A leucine on one loop of the target, a DUF3833 domain-containing protein from Alphaproteobacteria, gathers side chains from both CDR1 and CDR2 of the starting nanobody. Nearby, CDR3 lies across strands rich in hydrophobic residues. Every complex described here is a computer model, and every binding outcome is a prediction drawn from those models.

Target sequence: MKLEDFADKEPKFVLEEFFSGTLRGYGMTIGRLGGFQNRFTIDARGRFDASANVLSLTEDYFFDDGHSDTLTWTILKRSENRYEGRETLIDGTAEGEQSGCAFRWQYSRDVPDADGSKTRFGFDDWFILHDERHMSVHASLTKLGVEVAKLEAFYERVG

Starting nanobody: QVQLVESGGGLVQAGGSLRLSCAASGFSISRLDAYWYRQAPGKEREWVAAISTNGGTTRYADSVKGRFTISRDNAKNTVYLQMNSLKPEDTAVYYCNVEGFLTIFPFLDYWGQGTQVTVSA

The predicted pose of the binder on its target:
């Protein structure tokens, strides 16, 4: 997929508009062999400070085996269609770009394995807006540049 | 605590068979993809076979297709490699690997210590 493919597609995705307020998501991860790996729901809450051009977004993940994770993003709107973000578990900055109904979010992190060694993982997330309240996510997860999993999710604005 | 332990290696004559086992302890492999790799002396580690979480998908390197079969028994927390029609070029240390996302961010990537397979002419 390329951002240019969505340039004339409506509705226009505005990250801080969709993620302001309360959201619910649900999705799964799929291994590179096409097998189901994990399933989850997300409770998300975002707030955009227009004076600072900063979106604060908290995502609480709940997995069907009972464990949970929390991501806390700080996302700076750099221009009409460009964003930068930080999260406590990523290295450096995440980069975002919007075009039409699509938004592409890319970042990397070093992830500890069972031995305590760290492996570089890449994340290439595509957000596709369907209407003001519904968005699909398609993400590619790489290990040392090779895709090892996909994530499919959907978000719904609830408030 | 968390371990993968390979067994079943040894010395075998060309044309023979071996069955390797990879037993996991301290965690469940049922939602993880499983792999066998091998490394001959002086060579890079190479992929041999892969099996999906439920066993519905298997893949093999061209060099072993039709001779090797990967399988898993999630109730026994174990992955297997049946090696038939062995050739001297199959001589290597064989490694078991499991990987997958059990949470969104800790990607799990566990390796065993390996088991030696030696195929004599």
């Amino acid at each position: 997929m390329k951002l240019e493919d969505f340039a004339d597609k409506e509705p226009k995705f505005v990250l801080e508009e969709f993620f302001s307020g309360t959201l619910r998501g649900y999705g799964m991860t799929i291994g590179r062999l096409g097998g189901f790996q994990n399933r989850f729901t997300i409770d998300a809450r975002g707030r955009f400070d227009a004076s600072a051009n900063v979106l604060s977004l908290t995502e609480d993940y709940f997995f069907d085996d009972g464990h949970s994770d929390t991501l806390t993003w700080t996302i700076l709107k750099r221009s009409e269609n460009r964003y930068e973000g930080r999260e406590t578990l990523i290295d450096g900055t995440a980069e975002g770009e919007q075009s039409g109904c699509a938004f592409r979010w890319q970042y990397s992190r070093d992830v500890p394995d069972a031995d305590g060694s760290k492996t570089r993982f890449g994340f290439d997330d595509w957000f596709i807006l369907h209407d003001e309240r519904h968005m699909s996510v398609h993400a590619s997860l790489t290990k040392l540049g090779v895709e090892v999993a996909k994530l499919e999710a959907f978000y719904e604005r609830v408030g | 605590q968390v371990q993968l332990v390979e067994s079943g290696g040894g010395l075998v004559q060309a044309g023979g068979s071996l069955r390797l086992s990879c037993a996991a302890s301290g965690f469940s492999i049922s939602r993880l993809d499983a792999y066998w790799y091998r490394q001959a002396p002086g060579k890079e580690r190479e992929w041999v076979a892969a099996i999906s979480t439920n066993g519905g998908t298997t893949r093999y390197a061209d060099s072993v297709k039709g001779r090797f079969t990967i399988s898993r028994d999630n109730a026994k927390n174990t992955v297997y490699l049946q090696m038939n029609s062995l050739k001297p070029e199959d001589t290597a240390v064989y490694y078991c690997n499991v990987e997958g996302f059990l949470t969104i961010f800790p990607f799990l990537d566990y390796w065993g210590q390996g088991t030696q397979v030696t195929v004599s002419a």

Residues are numbered sequentially along each chain, without an antibody numbering scheme. The leucine is the target's Leu33, and all mutations are in the nanobody.

## Variant 1: Arg31Gly

Arg31Gly, in CDR1, is predicted to weaken binding. The arginine rests against the target's Gln37, a contact that glycine has no side chain to replace. The variant cannot be docked reliably, so the cause is uncertain, and the starting design stays.

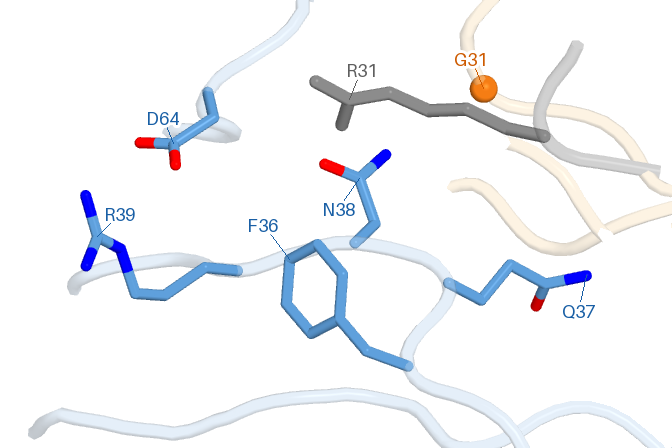
Arg31Gly near the target's Phe36 and Gln37, with the old side chain gray, the new one orange and target residues blue. Here and below, any dashes link polar atoms that lie close in one sampled model; a bond that most other predictions lack is treated as absent in the text.

## Variant 2: Pro106Leu and Phe107Tyr

Together, the CDR3 mutations Pro106Leu and Phe107Tyr are predicted to strengthen binding. Leu106 reaches the target's Asp113, where proline had no lasting contact. The new tyrosine stays on the target's Phe121, trades Val148 for Val111 and forms a backbone hydrogen bond with Pro112. Replacing the rigid proline may let the loop settle closer, although the two effects cannot be separated. Both mutations are carried forward.

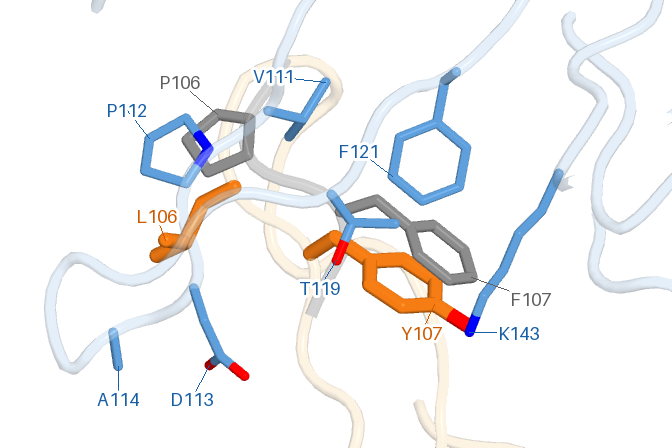
Pro106Leu and Phe107Tyr with the target's Val111, Pro112, Asp113 and Phe121.

## Variant 3: Leu102Thr

Leu102Thr is predicted to be neutral. Leucine and threonine both hydrogen-bond to the target's Asn38 through their backbone, which probably explains why a smaller, more polar side chain serves equally well. Leucine is retained.

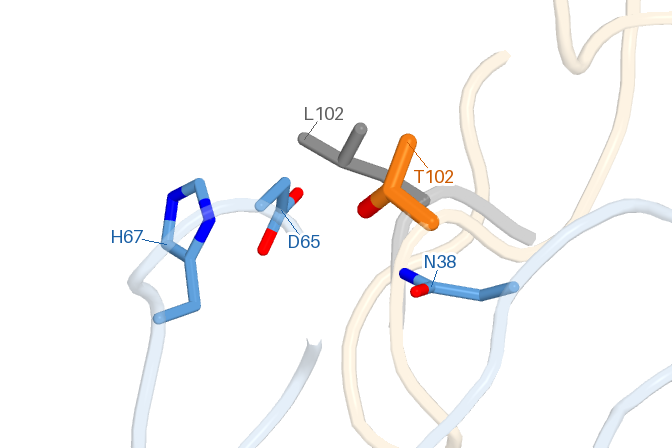
Leu102Thr beside the target's Asn38, Asp65 and His67.

## Variant 4: Ser52Thr and Gly100Leu

Combining Ser52Thr in CDR2 with Gly100Leu in CDR3 brings a large predicted loss. Ser52 lies against the target's Leu33, while Gly100 only grazes its Gln37. Either larger side chain could crowd the interface, but no dependable complex emerges to show which. Neither is kept.

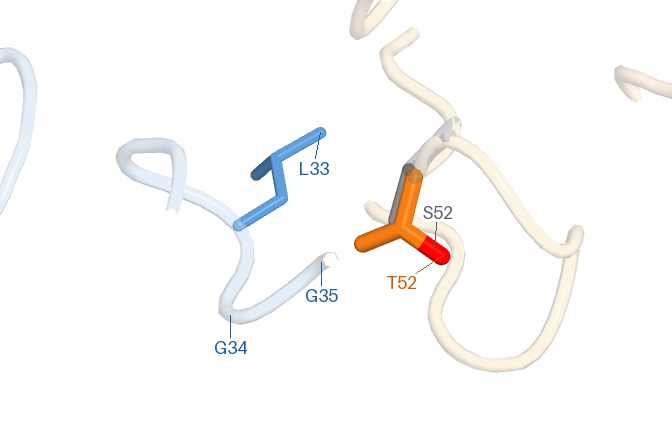
Ser52Thr, laid onto the earlier design's pose, near the target's Leu33, Gly34 and Gly35.

## Variant 5: Gly100Pro

Gly100Pro is predicted to be strongly deleterious and is discarded. The glycine hardly meets the target's Gln37, and the proline variant has no reliable placement. Taken with the leucine variant, this suggests that CDR3 needs glycine's small size or backbone freedom here.

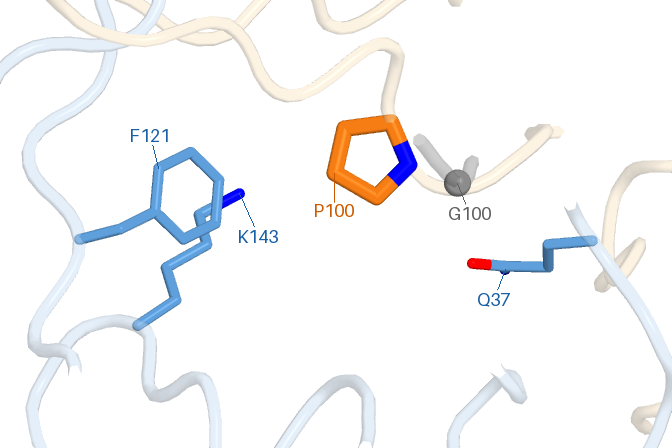
Gly100Pro, laid onto the earlier design's pose, with the target's Gln37, Phe121 and Lys143.

## Variant 6: Arg31Asn and Asp33Asn

The CDR1 pair Arg31Asn and Asp33Asn is predicted to weaken binding greatly. Arg31 contacts the target's Gln37, and Asp33 contacts its Leu33. Both charges are removed at once, and without a trustworthy model of the complex the loss cannot be assigned to either. The pair is dropped.

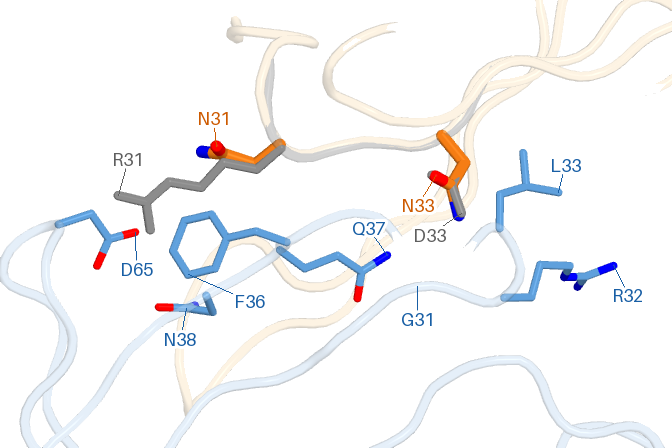
Arg31Asn and Asp33Asn, laid onto the earlier design's pose, with the target's Arg32, Leu33 and Gln37.

## Variant 7: Glu99Leu

Glu99Leu, in CDR3, gives a predicted loss. In the best design so far, the glutamate only brushes the target's Gln37 and Val148. Leucine settles against Phe121 and Val148, but the nanobody docks differently. Glu99 forms salt bridges with the target's Arg32 and Lys143 in the starting model, so its charge may matter more than added hydrophobic contact. Glutamate stays.

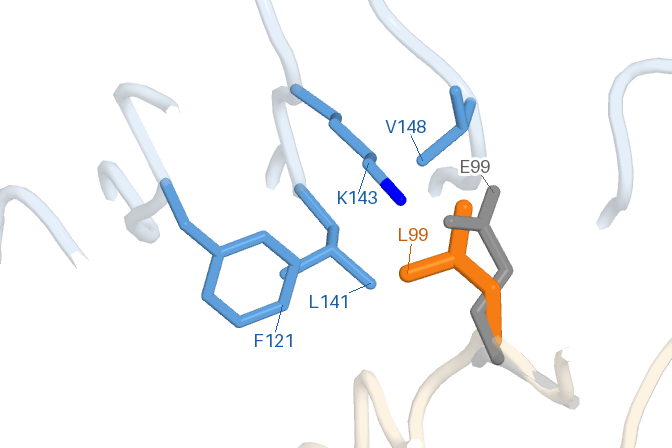
Glu99Leu, with the old binder laid onto the new pose, beside the target's Phe121, Lys143 and Val148.

## Variant 8: Arg59Trp

In CDR2, Arg59Trp is predicted to be deleterious. Tryptophan leans on the target's Leu33, which arginine only skims. However, the nanobody's Ser52 loses its contact with that leucine, and Thr57 loses a hydrogen bond to its backbone. The bulky ring appears to displace useful neighbors and is not adopted.

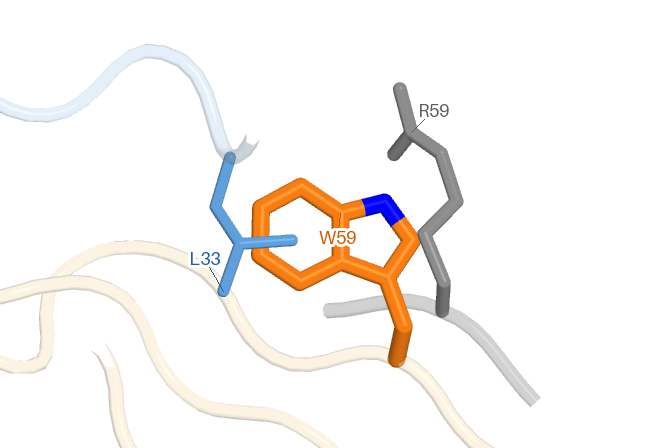
Arg59Trp next to the target's Leu33.

## Variant 9: Phe101Lys and Phe105His

Phe101Lys with Phe105His is predicted to weaken binding. Phe101 covers the target's Val111, Phe121, Leu141 and Ala149, of which lysine retains only Ala149. Histidine at 105 leaves the target's Tyr61 and Phe63 for Leu89 and Ile90, while still touching Leu71. The nanobody shifts, and its backbone bond to the target's Pro112 breaks. These largely nonpolar surfaces probably suit polar side chains poorly, though neither mutation is tested alone. Both phenylalanines remain.

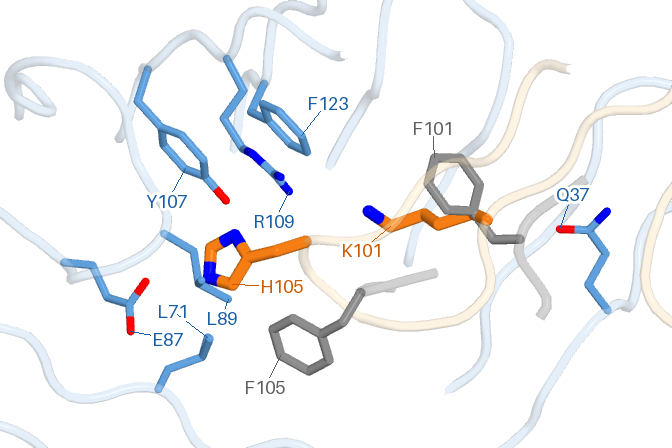
Phe101Lys and Phe105His with the target's Gln37, Leu71, Leu89 and Arg109.

## Variant 10: Phe105Leu and Leu108Gln

Phe105Leu and Leu108Gln together leave predicted binding essentially unchanged. Leu105 gives up the target's Tyr61 and Phe63 but holds Asp69, Leu71 and Arg109, adding a backbone hydrogen bond to Asp69. Position 108 goes from a glancing contact with the target's Asp113 and Ala114 to no persistent one. An aromatic ring therefore seems dispensable at 105 if the residue stays hydrophobic. Neither mutation is carried forward.

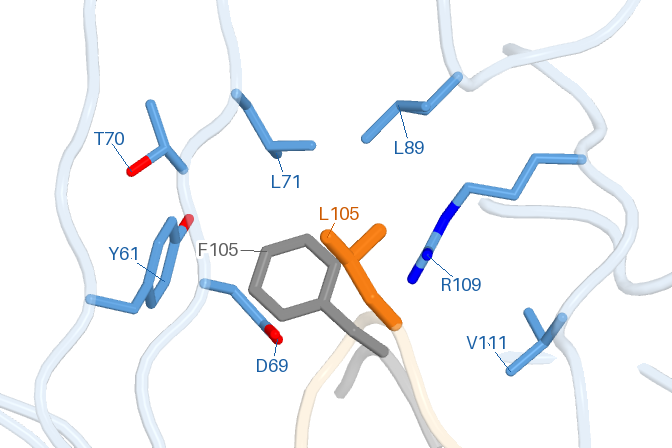
Phe105Leu among the target's Tyr61, Asp69, Leu71 and Arg109.

## Variant 11: Arg31Gly and Ile51Val

Arg31Gly, now paired with Ile51Val in CDR2, yields a predicted gain. Glycine only brushes the target's Phe36 and Gln37, and valine, like isoleucine, scarcely reaches its Leu33. Elsewhere, the nanobody's Phe105 picks up the target's Leu89. The local contacts do not explain the gain. Since Arg31Gly was unfavorable in the starting design, its effect appears to depend on Val51 or the altered CDR3. Both mutations are kept.

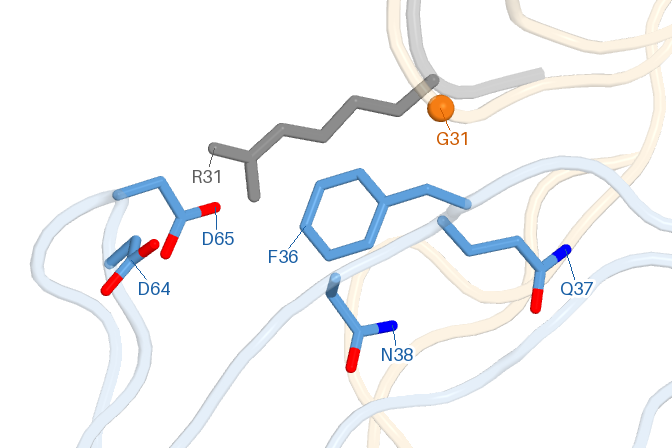
Arg31Gly near the target's Phe36, Gln37 and Asn38.

## Variant 12: Ile104Leu

Ile104Leu is predicted to be deleterious. Both isomers touch the target's Tyr61 and make a backbone hydrogen bond to its Arg109, and leucine also reaches Leu151. Yet the nanobody's Phe101 loses its backbone bond to the target's Asn38. Isoleucine, which branches closer to the main chain, may hold the loop in a better shape, and it is retained.

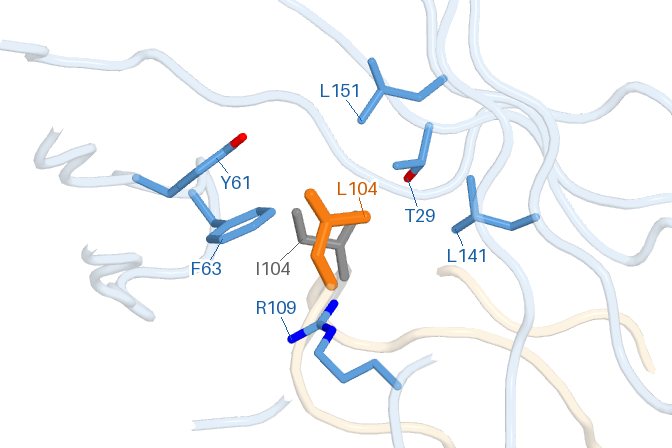
Ile104Leu with the target's Tyr61, Phe63, Arg109 and Leu151.

## Variant 13: Gly31Arg

The reversion Gly31Arg produces a predicted loss. Arginine lies against the target's Phe36 and Gln37, which glycine merely approaches, but the nanobody's Phe105 comes away from the target's Leu89. This single change shows that glycine is favored in the present background, perhaps because it lets CDR3 seat better. Gly31 stays.

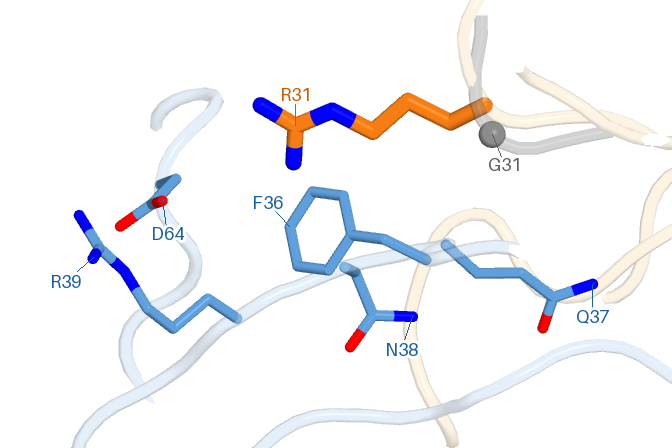
Gly31Arg beside the target's Phe36, Gln37 and Arg39.

## Variant 14: Asn54Asp

Asn54Asp, in CDR2, is predicted to be beneficial. Neither residue makes a persistent contact with the target, so the interface offers no direct explanation. The new negative charge could act at longer range or influence the loop's shape. Asp54 joins the best design so far.

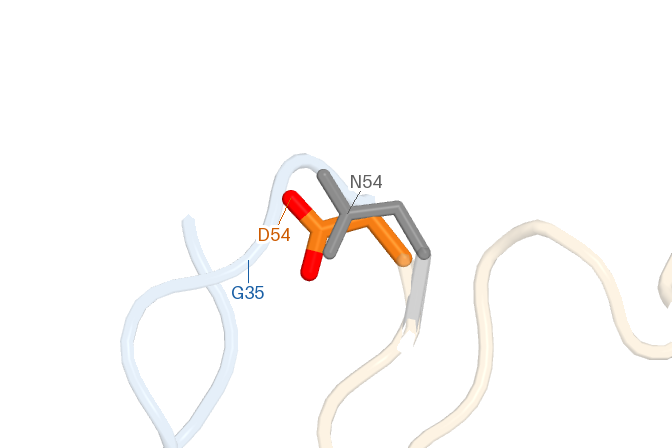
Asn54Asp near the target's Gly35.

## Variant 15: Tyr110Val

Tyr110Val, at the end of CDR3, is predicted to strengthen binding. The tyrosine rests on the target's Ala114, whereas valine makes no lasting contact. Instead, the nanobody's Val2 and Leu108 close in on Ala114, and Asp109 gains a backbone hydrogen bond to the target's Asp113. Removing the large ring seems to make room for its neighbors. Val110 is carried forward.

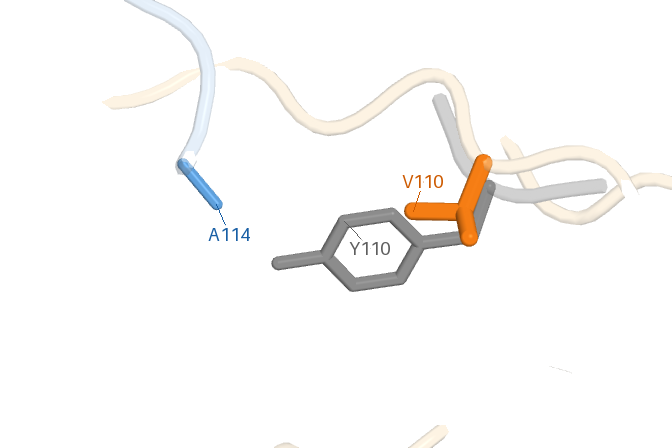
Tyr110Val beside the target's Ala114.

## Variant 16: Phe101Val and Asp109Asn

Phe101Val with Asp109Asn causes a large predicted loss. Valine still touches the target's Leu141 and Ala149 but loses Val111, Phe121 and the backbone bond to Asn38. Asparagine forfeits aspartate's salt bridge with the target's Lys143 and its backbone bond to Asp113. Reduced hydrophobic cover and the lost charge could both contribute, and neither mutation is kept.

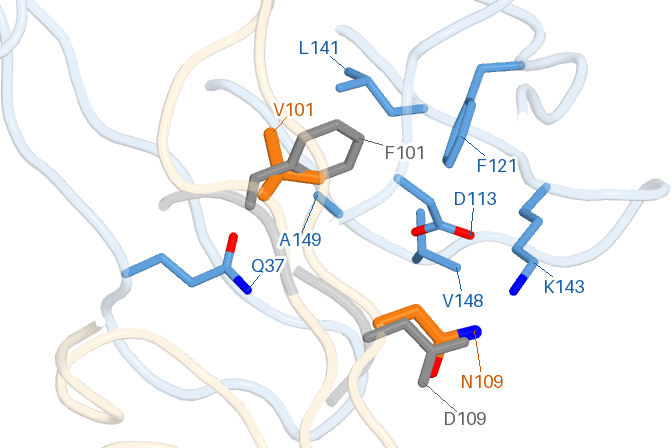
Phe101Val and Asp109Asn with the target's Asp113, Phe121, Leu141 and Lys143.

## Variant 17: Thr53Val and Leu108Glu

The pair Thr53Val and Leu108Glu is predicted to be strongly deleterious. Thr53 lies against the target's Phe36 and hydrogen-bonds to its backbone. Valine, similar in shape but lacking the hydroxyl, keeps only a faint contact. Glutamate at 108 abandons the target's Ala114 and may be repelled by the adjacent Asp113. Either change could be responsible, and both are set aside.

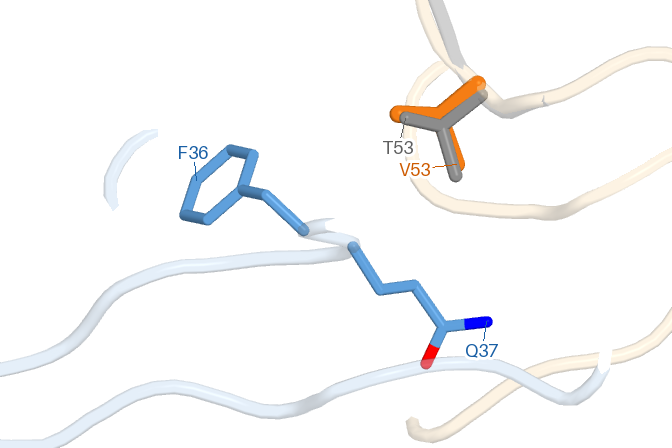
Thr53Val, with the old binder laid onto the new pose, near the target's Phe36 and Gln37.

## Variant 18: Val51Ile and Tyr107Arg

Val51Ile together with Tyr107Arg is predicted to weaken binding sharply. Position 51 remains at the fringe of the target's Leu33. Arg107 keeps tyrosine's contacts with the target's Pro112 and Phe121, but loses Val111 and brings a positive charge close to Lys143. The nanobody's Glu99 also loses its salt bridge to that lysine. Repulsion is a plausible cause, although the arginine is not tested alone. Neither mutation is adopted.

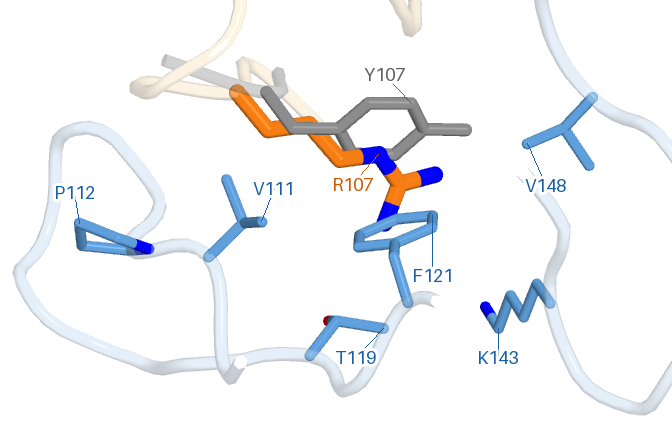
Tyr107Arg with the target's Val111, Pro112, Phe121 and Lys143.

## What the target favors

The best design overall is variant 15, which carries Arg31Gly, Ile51Val, Asn54Asp, Pro106Leu, Phe107Tyr and Tyr110Val. It is predicted to bind far more strongly than the starting nanobody, and its interface is modeled with confidence.

Final nanobody: QVQLVESGGGLVQAGGSLRLSCAASGFSISGLDAYWYRQAPGKEREWVAAVSTDGGTTRYADSVKGRFTISRDNAKNTVYLQMNSLKPEDTAVYYCNVEGFLTIFLYLDVWGQGTQVTVSA

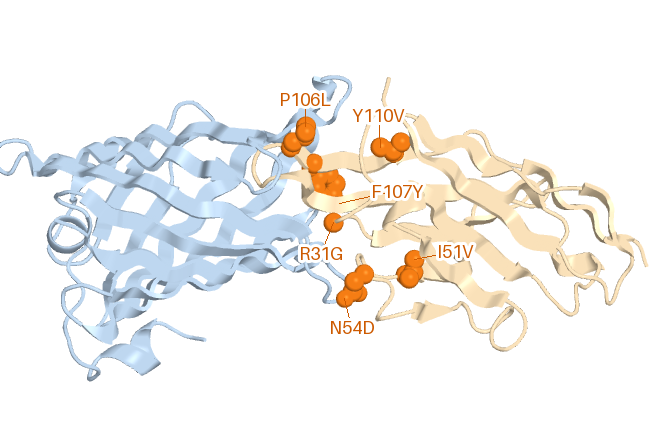
The final complex, with the target pale blue, the binder pale orange and side chains that differ from the start as orange spheres.

The predictions favor a hydrophobic CDR3 as the core of the interface. The nanobody's Phe101 spans the target's Val111, Phe121, Leu141 and Ala149, while Ile104 and Phe105 meet its Tyr61 and Phe63. Leucine appears acceptable at 105 but is disfavored at 104. The Leu106 and Tyr107 pair suits the target's stretch from Val111 to Asp113. Position 102 bonds through its backbone and accepts leucine or threonine.

Around this core, the models favor acidic residues at 99 and 109, facing the target's Lys143. They also retain Asp33, Ser52 and Arg59 around the target's Leu33, with the hydroxyl-bearing Thr53 at its Phe36. Glycine at 100, valine at 110 and aspartate at 54 are preferred despite little or no direct contact, as is glycine at 31 in the later background.

The changes to avoid, judged partly from paired mutations, are a smaller or charged residue at 101, a positive charge near the target's Lys143, and added bulk at 59 or 100. An extra contact at one position is a poor trade, in these predictions, when it costs neighboring residues their fit.